# A nanobody against a SLOG family protein

The target is a SLOG family protein from Christensenella intestinihominis, possibly a single domain of it. The site is a largely helical surface, mixing charged and hydrophobic side chains, with adjoining loops.

Target sequence: MKKYTCCFTGPGPERLPFSMTCRSLRRDFLYERILSAIVEKRKHDHCRTFLCGMDQGADLLCAQAVLELKEEFCASIRLACVLTYPGQAEDWPKKAREQYQSILERADRRIVLQDEETNGCLLAQKRFMIKRSSHLIAVSNGIYGGLPAYAVDYARKRGLSITVIEPALPSGHIL

Starting nanobody: QVQLQESGGGLVQAGGSLRLSCAASGNIFRGMTMGWYRQAPGKEREFVAAILPNGSTNYADSVKGRFTISRDNAKNTVYLQMNSLKPEDTAVYYCASFVGRYWGQGTQVTVSS

Structure prediction before any mutation:
Amino acid sequence: MKKYTCCFTGPGPERLPFSMTCRSLRRDFLYERILSAIVEKRKHDHCRTFLCGMDQGADLLCAQAVLELKEEFCASIRLACVLTYPGQAEDWPKKAREQYQSILERADRRIVLQDEETNGCLLAQKRFMIKRSSHLIAVSNGIYGGLPAYAVDYARKRGLSITVIEPALPSGHIL
Amino acid sequence: QVQLQESGGGLVQAGGSLRLSCAASGNIFRGMTMGWYRQAPGKEREFVAAILPNGSTNYADSVKGRFTISRDNAKNTVYLQMNSLKPEDTAVYYCASFVGRYWGQGTQVTVSS
Repeated sequence: MKKYTCCFTGPGPERLPFSMTCRSLRRDFLYERILSAIVEKRKHDHCRTFLCGMDQGADLLCAQAVLELKEEFCASIRLACVLTYPGQAEDWPKKAREQYQSILERADRRIVLQDEETNGCLLAQKRFMIKRSSHLIAVSNGIYGGLPAYAVDYARKRGLSITVIEPALPSGHIL
Repeated sequence: QVQLQESGGGLVQAGGSLRLSCAASGNIFRGMTMGWYRQAPGKEREFVAAILPNGSTNYADSVKGRFTISRDNAKNTVYLQMNSLKPEDTAVYYCASFVGRYWGQGTQVTVSS
């Protein structure tokens, strides 16, 4: 049900202030804030379904956080992966492809929107997820342009509840 | 580097209580999800309880209503209050940061019948 559905958006790895393949405090802080945002959506808004586009970068952290909460903290939540086309990750670096496949194997649902890549497929993916959600958790660095900025604007116009997580900031509890 | 030190384990009779403590070094403690895990002989390590930086908690079904996790951010310490202990709770209990996977050395809890 849309009322209890939250989707994610966020930047690719090139816009993150850390490497996706190396452990760092900045990565750990972002991951903690994603975990907290998911828990808040579950606890206060009763969100049960989390939609993720599984794009390389922040999306993979978001999807992994849903799975770890579900599996390790006994949360009653589900991950639905919304893929543009079957070969979405074929040209990604090896480690990113491995993470992508590991998440897909553990996800509760997989939705593939089209058979082949097209110029508009990523935009269609964002619109699909936002139209089926009442909540958005957006990882955003405040930079103009791109699909993450579009997704936030589209969600706002459609009245979604939006939580913004800035990836460059440390945890709010660290001095 | 985060260092975690558990204390408060010991031998207790079934139905008894223990309070475990976990002291964390480093000021990043306040921003981290902290948890307790346990490992019985011959078993894999299992989740017991976690507490997020905002104070939200989660528990394994086997300990709900009996165990309480809490944190004192001024002391960089996480606690596990264990009540109504059962022999099945016998294990080495580990404090851990969830993100980053820093682990303490563990403290033994033995519950006799």

All structures and binding outcomes here are computational predictions, not measurements. Numbering is sequential along each chain, with no antibody scheme. Changes are always in the nanobody, and the residues it touches are always the target's. Each trial is compared with the reference, the best design so far.

## The binding loops along the helix

Trial 1 makes T33I in CDR1 and V99L in CDR3. T33 hydrogen-bonds to target E32, partly through its backbone, while V99 rests against D28, Y31 and E32. The variant ranks lower and cannot be placed reliably. Isoleucine lacks a hydroxyl to offer the glutamate, which may matter, though the longer leucine could also contribute.

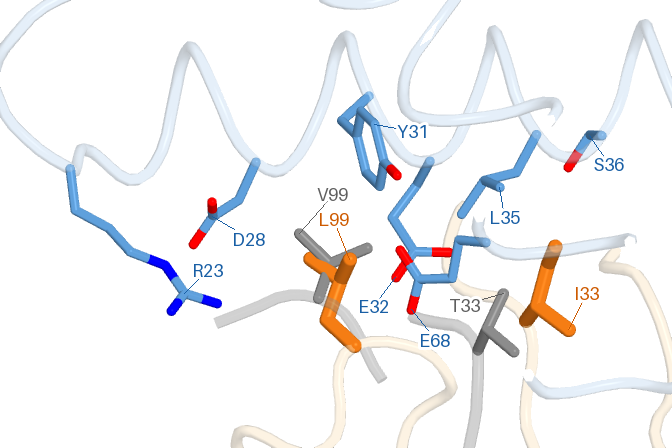
V99L and T33I near target D28, Y31 and E32, with old side chains gray, new ones orange and target residues blue. The close-ups each come from a single predicted structure, whose polar contacts are dashed; the text follows the consensus of the predictions, so the two can differ.

Trial 2 combines G31A, T33S and G100H. G31 grazes target E32 and S171, T33 bonds to E32, and G100 only brushes R23. Predicted affinity rises, and this becomes the reference. A31 now meets F29, S33 keeps the hydrogen bonding, and H100 finds no lasting partner. Binder L52 gains F73 as F98 loses E68. A methyl against an aromatic ring is a plausible gain, but no change is isolated.

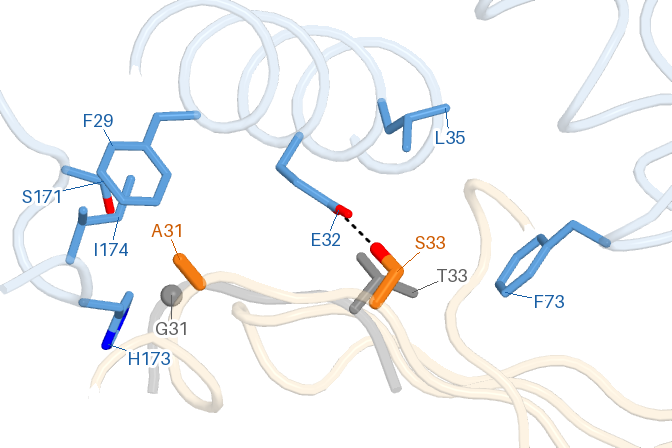
T33S and G31A near target F29, E32 and L35.

Trial 3 tries L52I and S56D in CDR2. L52 lies against target L35, S36, V39 and F73, and S56 hydrogen-bonds to E40. The pair is predicted to diminish binding, and its placement is uncertain. In this setting, aspartate may be repelled by E40, or isoleucine may fit less well.

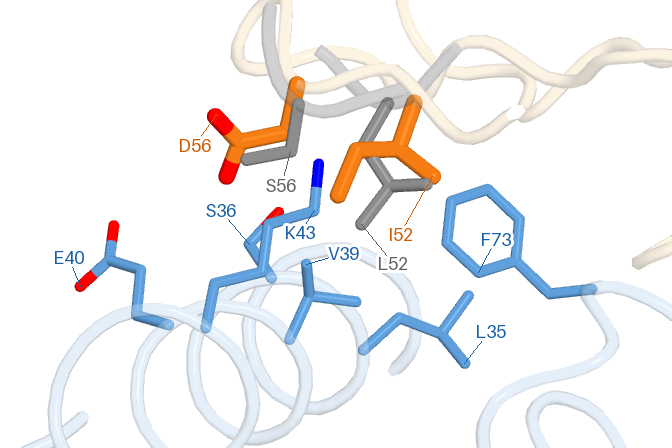
L52I and S56D near target L35, V39, E40 and F73.

Trial 4 brings together I28L, S33M and S56D. Binder I28 touches target L25 and F29, S33 bonds to E32, and S56 to E40. This design ranks far lower, with no dependable model of the complex. Methionine replaces a small hydrogen-bond donor with a long nonpolar chain, one possible cause among the three changes.

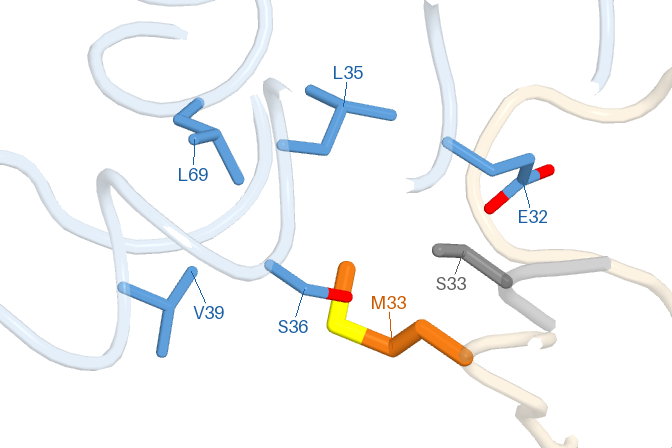
S33M near target E32, L35 and S36.

## The F73 loop and the acidic patch

Trial 5 makes N58Y in CDR2 and F98L in CDR3. N58 touches target F73 and hydrogen-bonds to its backbone, while F98 leans on E72 and F73. Predicted affinity falls sharply, and the binding position is unresolved. Tyrosine may crowd this loop, although leucine's share in the loss is unknown.

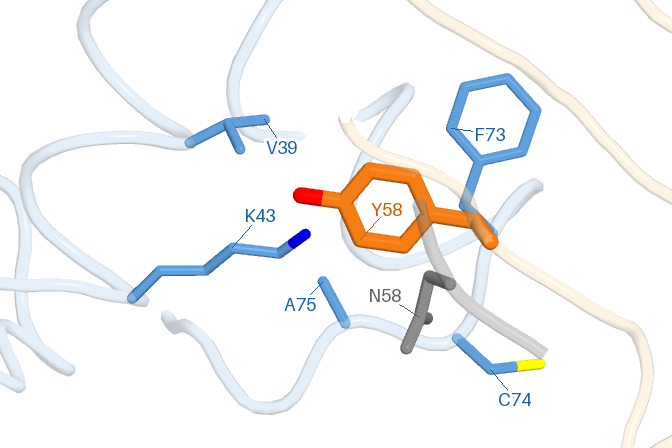
N58Y near target F73, C74 and A75.

Trial 6 pairs A31L with S33M. Binder A31 sits against target F29, and S33 bonds to E32. The variant is predicted to bind much more weakly and has no reliable placement. Both designs carrying M33 fare badly, suggesting that bulk is unwelcome beside E32, but each has other changes too.

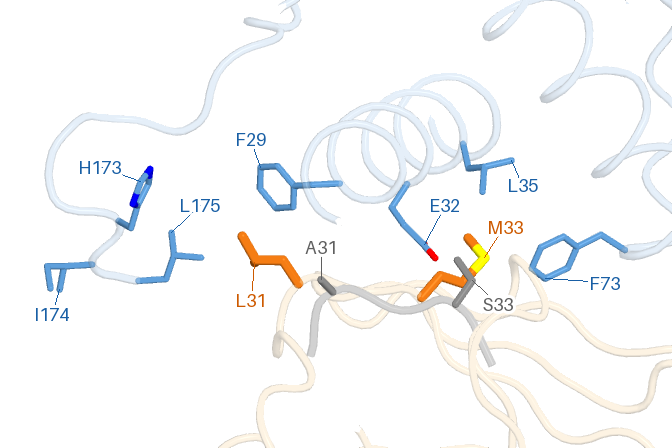
S33M and A31L near target F29, E32 and L35.

Trial 7 tests N54S in CDR2 and R101D in CDR3. N54 touches target S36 and hydrogen-bonds to E40, whereas R101 has no stable partner. The ranking is essentially unchanged, so the reference stays. The nanobody sits differently, with S54 just brushing R23 and D101 unengaged. That shift prevents a clean reading of either change.

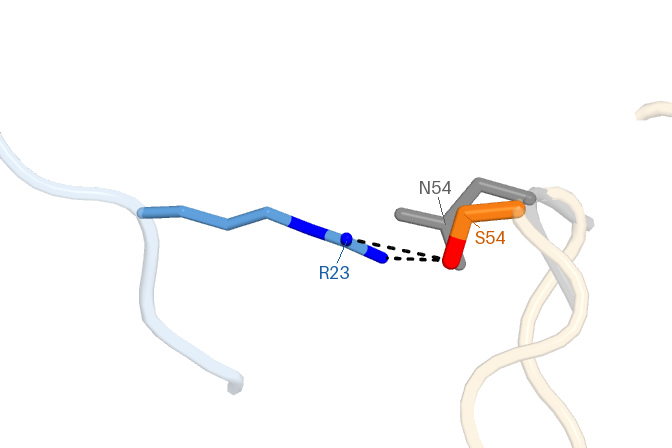
N54S near target R23, with the old binder laid onto the new pose.

## CDR2 and the contacts around it

Trial 8 combines S56D and N58L. S56 bonds to target E40, while N58 touches F73 and bonds to its backbone. The pair is predicted to boost binding greatly and is carried forward. D56 touches V39 and hydrogen-bonds to H44, and L58 nestles against V39 and F73. In CDR3, the V99 backbone now bonds to R23, and H100 reaches F29 and E32. Binder L52 loses F73.

Leucine plausibly suits the hydrophobic patch, while histidine can donate a hydrogen bond to aspartate. S56D also appears in two lower-ranking designs, so its value may depend on its companions.

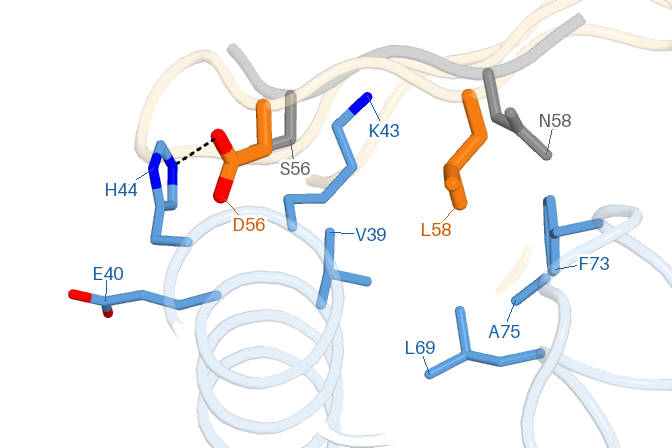
S56D and N58L near target V39, H44 and F73.

Trial 9 makes I28Y and R101D. Binder I28 touches target F29, and R101 now lies against R23, close to a like charge. The result ranks much lower and cannot be positioned with confidence. Aspartate might be expected to relieve the repulsion, so tyrosine's bulk is a suspect, but no contacts settle the matter.

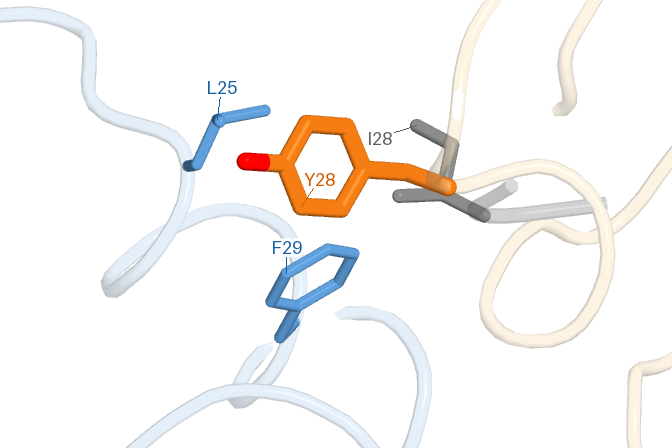
I28Y near target L25 and F29.

Trial 10 introduces L52I and F98I. L52 touches target L35, S36 and V39, and F98 touches F73. This design is predicted to bind more tightly and becomes the reference. I52 keeps S36 and V39, and I98 keeps F73. Binder D56 trades V39 for closer contact with H44, L58 trades F73 for A75, and H100 loses E32. Compact branched side chains may seat better here, though the contacts do not clearly explain the gain. L52I, part of a loss in trial 3, is evidently tolerated in this company.

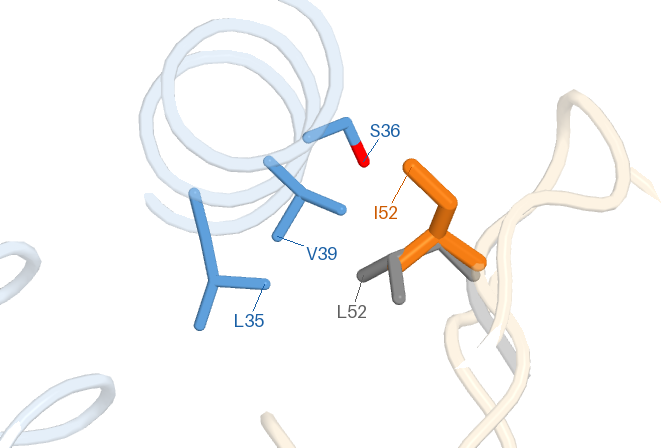
L52I near target L35, S36 and V39.

Trial 11 makes S33T, D56E and T57P. S33 bonds to target E32, D56 touches K43 and bonds to H44, and the T57 backbone bonds to K43. Predicted affinity falls steeply. Those hydrogen bonds all persist, and binder N54 and H100 add bonds to E40 and R23, respectively. However, E56 no longer rests on K43, and L58 loses A75. A longer acid or a rigid proline may strain CDR2, despite the extra bonding.

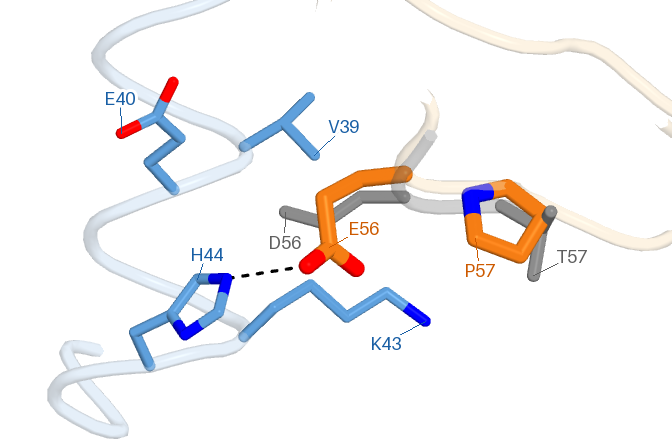
D56E and T57P near target E40, K43 and H44.

## CDR3 beside R23 and F29

Trial 12 tries I98F and V99L. I98 touches target F73, while V99 lies against D28, Y31 and E32 and bonds to R23 through its backbone. The design ranks far lower. F98 sits by L25, D28 and F29 instead of F73, L99 loses E32, and H100 loses D28 and F29. New contacts elsewhere, including binder I28 with I174, do not compensate. The larger pair appears to rearrange CDR3.

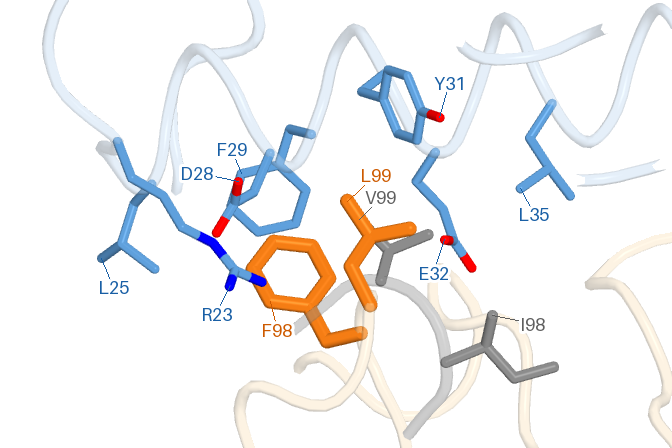
V99L and I98F near target L25, D28, F29 and Y31.

Trial 13 combines A31L and H100P. Binder A31 touches target F29, and H100 touches D28 and F29. A large drop in binding is predicted. L31 still meets F29, but P100 keeps only D28. Binder A50 gains F73, L58 gains V39, and R101 leaves the charge of R23. Losing histidine's ring against F29 may be costly, as may extra bulk at binder position 31.

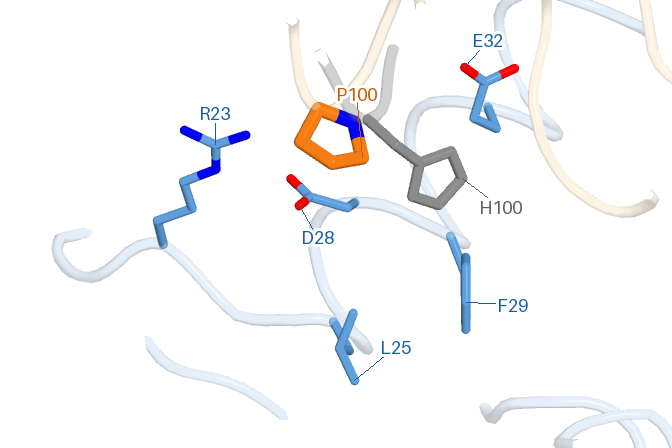
H100P near target R23, D28 and F29.

Trial 14 pairs S33T with V99F. S33 bonds to target E32, and V99 contacts R23, D28, Y31 and E32. Predicted affinity falls markedly. Both new residues keep these partners and binder I28 gains I174, but H100 loses F29. That loss also occurs in trials 12 and 13, hinting that the contact matters.

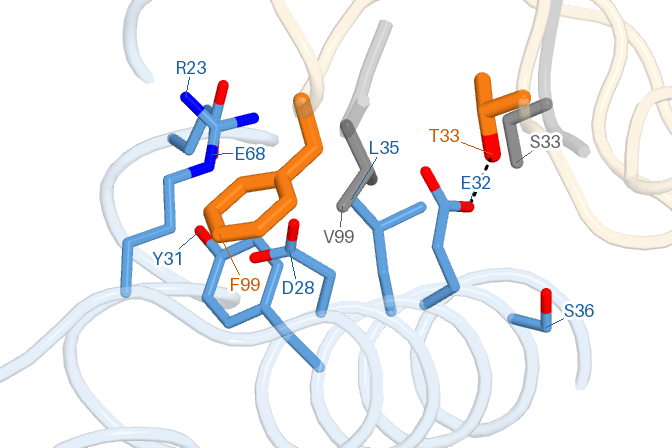
V99F and S33T near target D28, Y31 and E32.

Trial 15 makes A31D, I52V and V99K. Binder A31 touches target F29, I52 touches S36 and V39, and V99 contacts R23, D28, Y31 and E32. The variant is predicted to bind far more weakly, with no trustworthy placement. Lysine might seem suited to the nearby acids, but charges at these nonpolar positions may be costly to bury, and valine offers less surface than isoleucine.

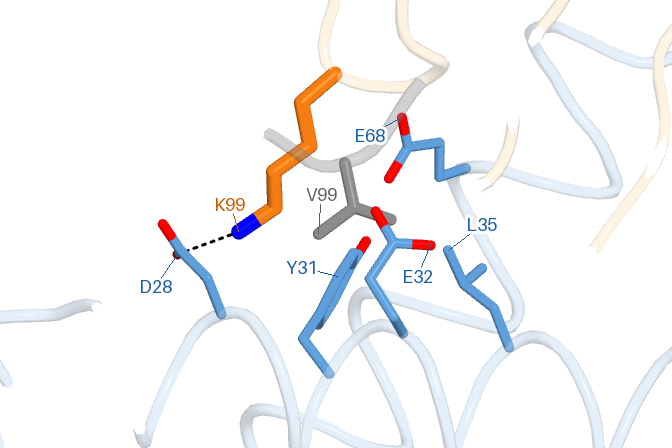
V99K near target D28, Y31 and E32.

## CDR1 and CDR2 on the helical face

Trial 16 tests I28P and S33T. Binder I28 touches target F29, and S33 bonds to E32. The design ranks lower. P28 and T33 retain the same partners, so the contacts leave the decline unexplained.

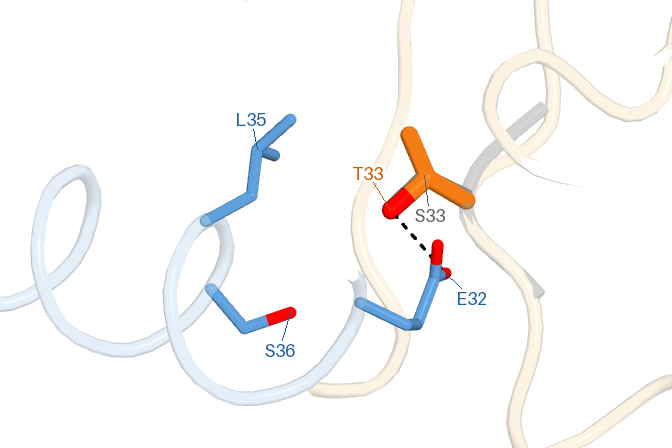
S33T near target E32, L35 and S36.

Trial 17 makes N54V and T57I. N54 only skims target E40 and H44, and the T57 backbone bonds to K43. The pair is predicted to diminish binding severely, and the complex is uncertain. Both changes remove polar groups near charged residues, and valine may also disturb the CDR2 turn.

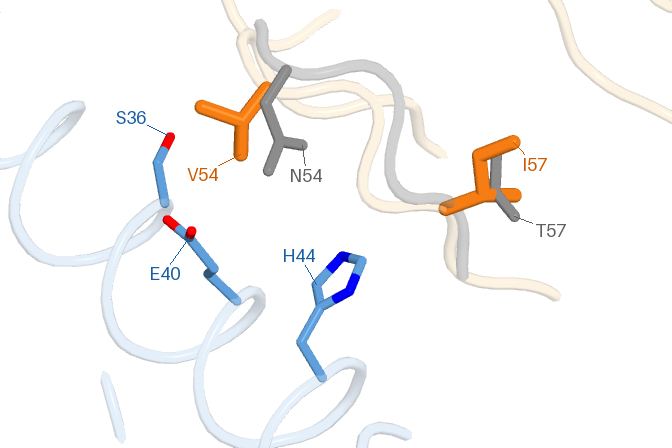
N54V and T57I near target S36, E40 and H44, with the variant laid onto the earlier design's pose.

## The whole interface

The best design comes from trial 10 and carries G31A, T33S, L52I, S56D, N58L, F98I and G100H. It ranks far higher than the start, and its interface is confidently predicted.

Final nanobody: QVQLQESGGGLVQAGGSLRLSCAASGNIFRAMSMGWYRQAPGKEREFVAAIIPNGDTLYADSVKGRFTISRDNAKNTVYLQMNSLKPEDTAVYYCASIVHRYWGQGTQVTVSS

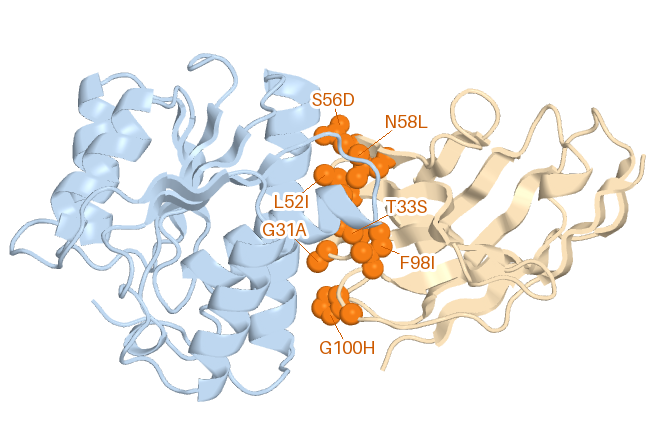
The final complex, with the target pale blue, the binder pale orange and side chains that differ from the start as orange spheres.

Since changes always come in groups, these preferences are inferences. In CDR1, the predictions favor a small hydroxyl at S33 for target E32, with nonpolar I28 and small A31 against F29. In CDR2, they favor aliphatic I52 beside S36 and V39, L58 beside A75, a short acid at D56 for K43 and H44, and the T57 backbone bonded to K43. Framework F47 and CDR3 I98 supply hydrophobic cover for F73. Compact V99 fits along D28, Y31 and E32 while its backbone holds R23, and the H100 ring meets D28 and F29.

The predictions argue against enlarging binder positions 31, 33 or 99, charging the nonpolar contacts, introducing proline at 28, 57 or 100, or making 54 and 57 hydrophobic together. Across this site, they favor modest, well-fitted side chains over added bulk.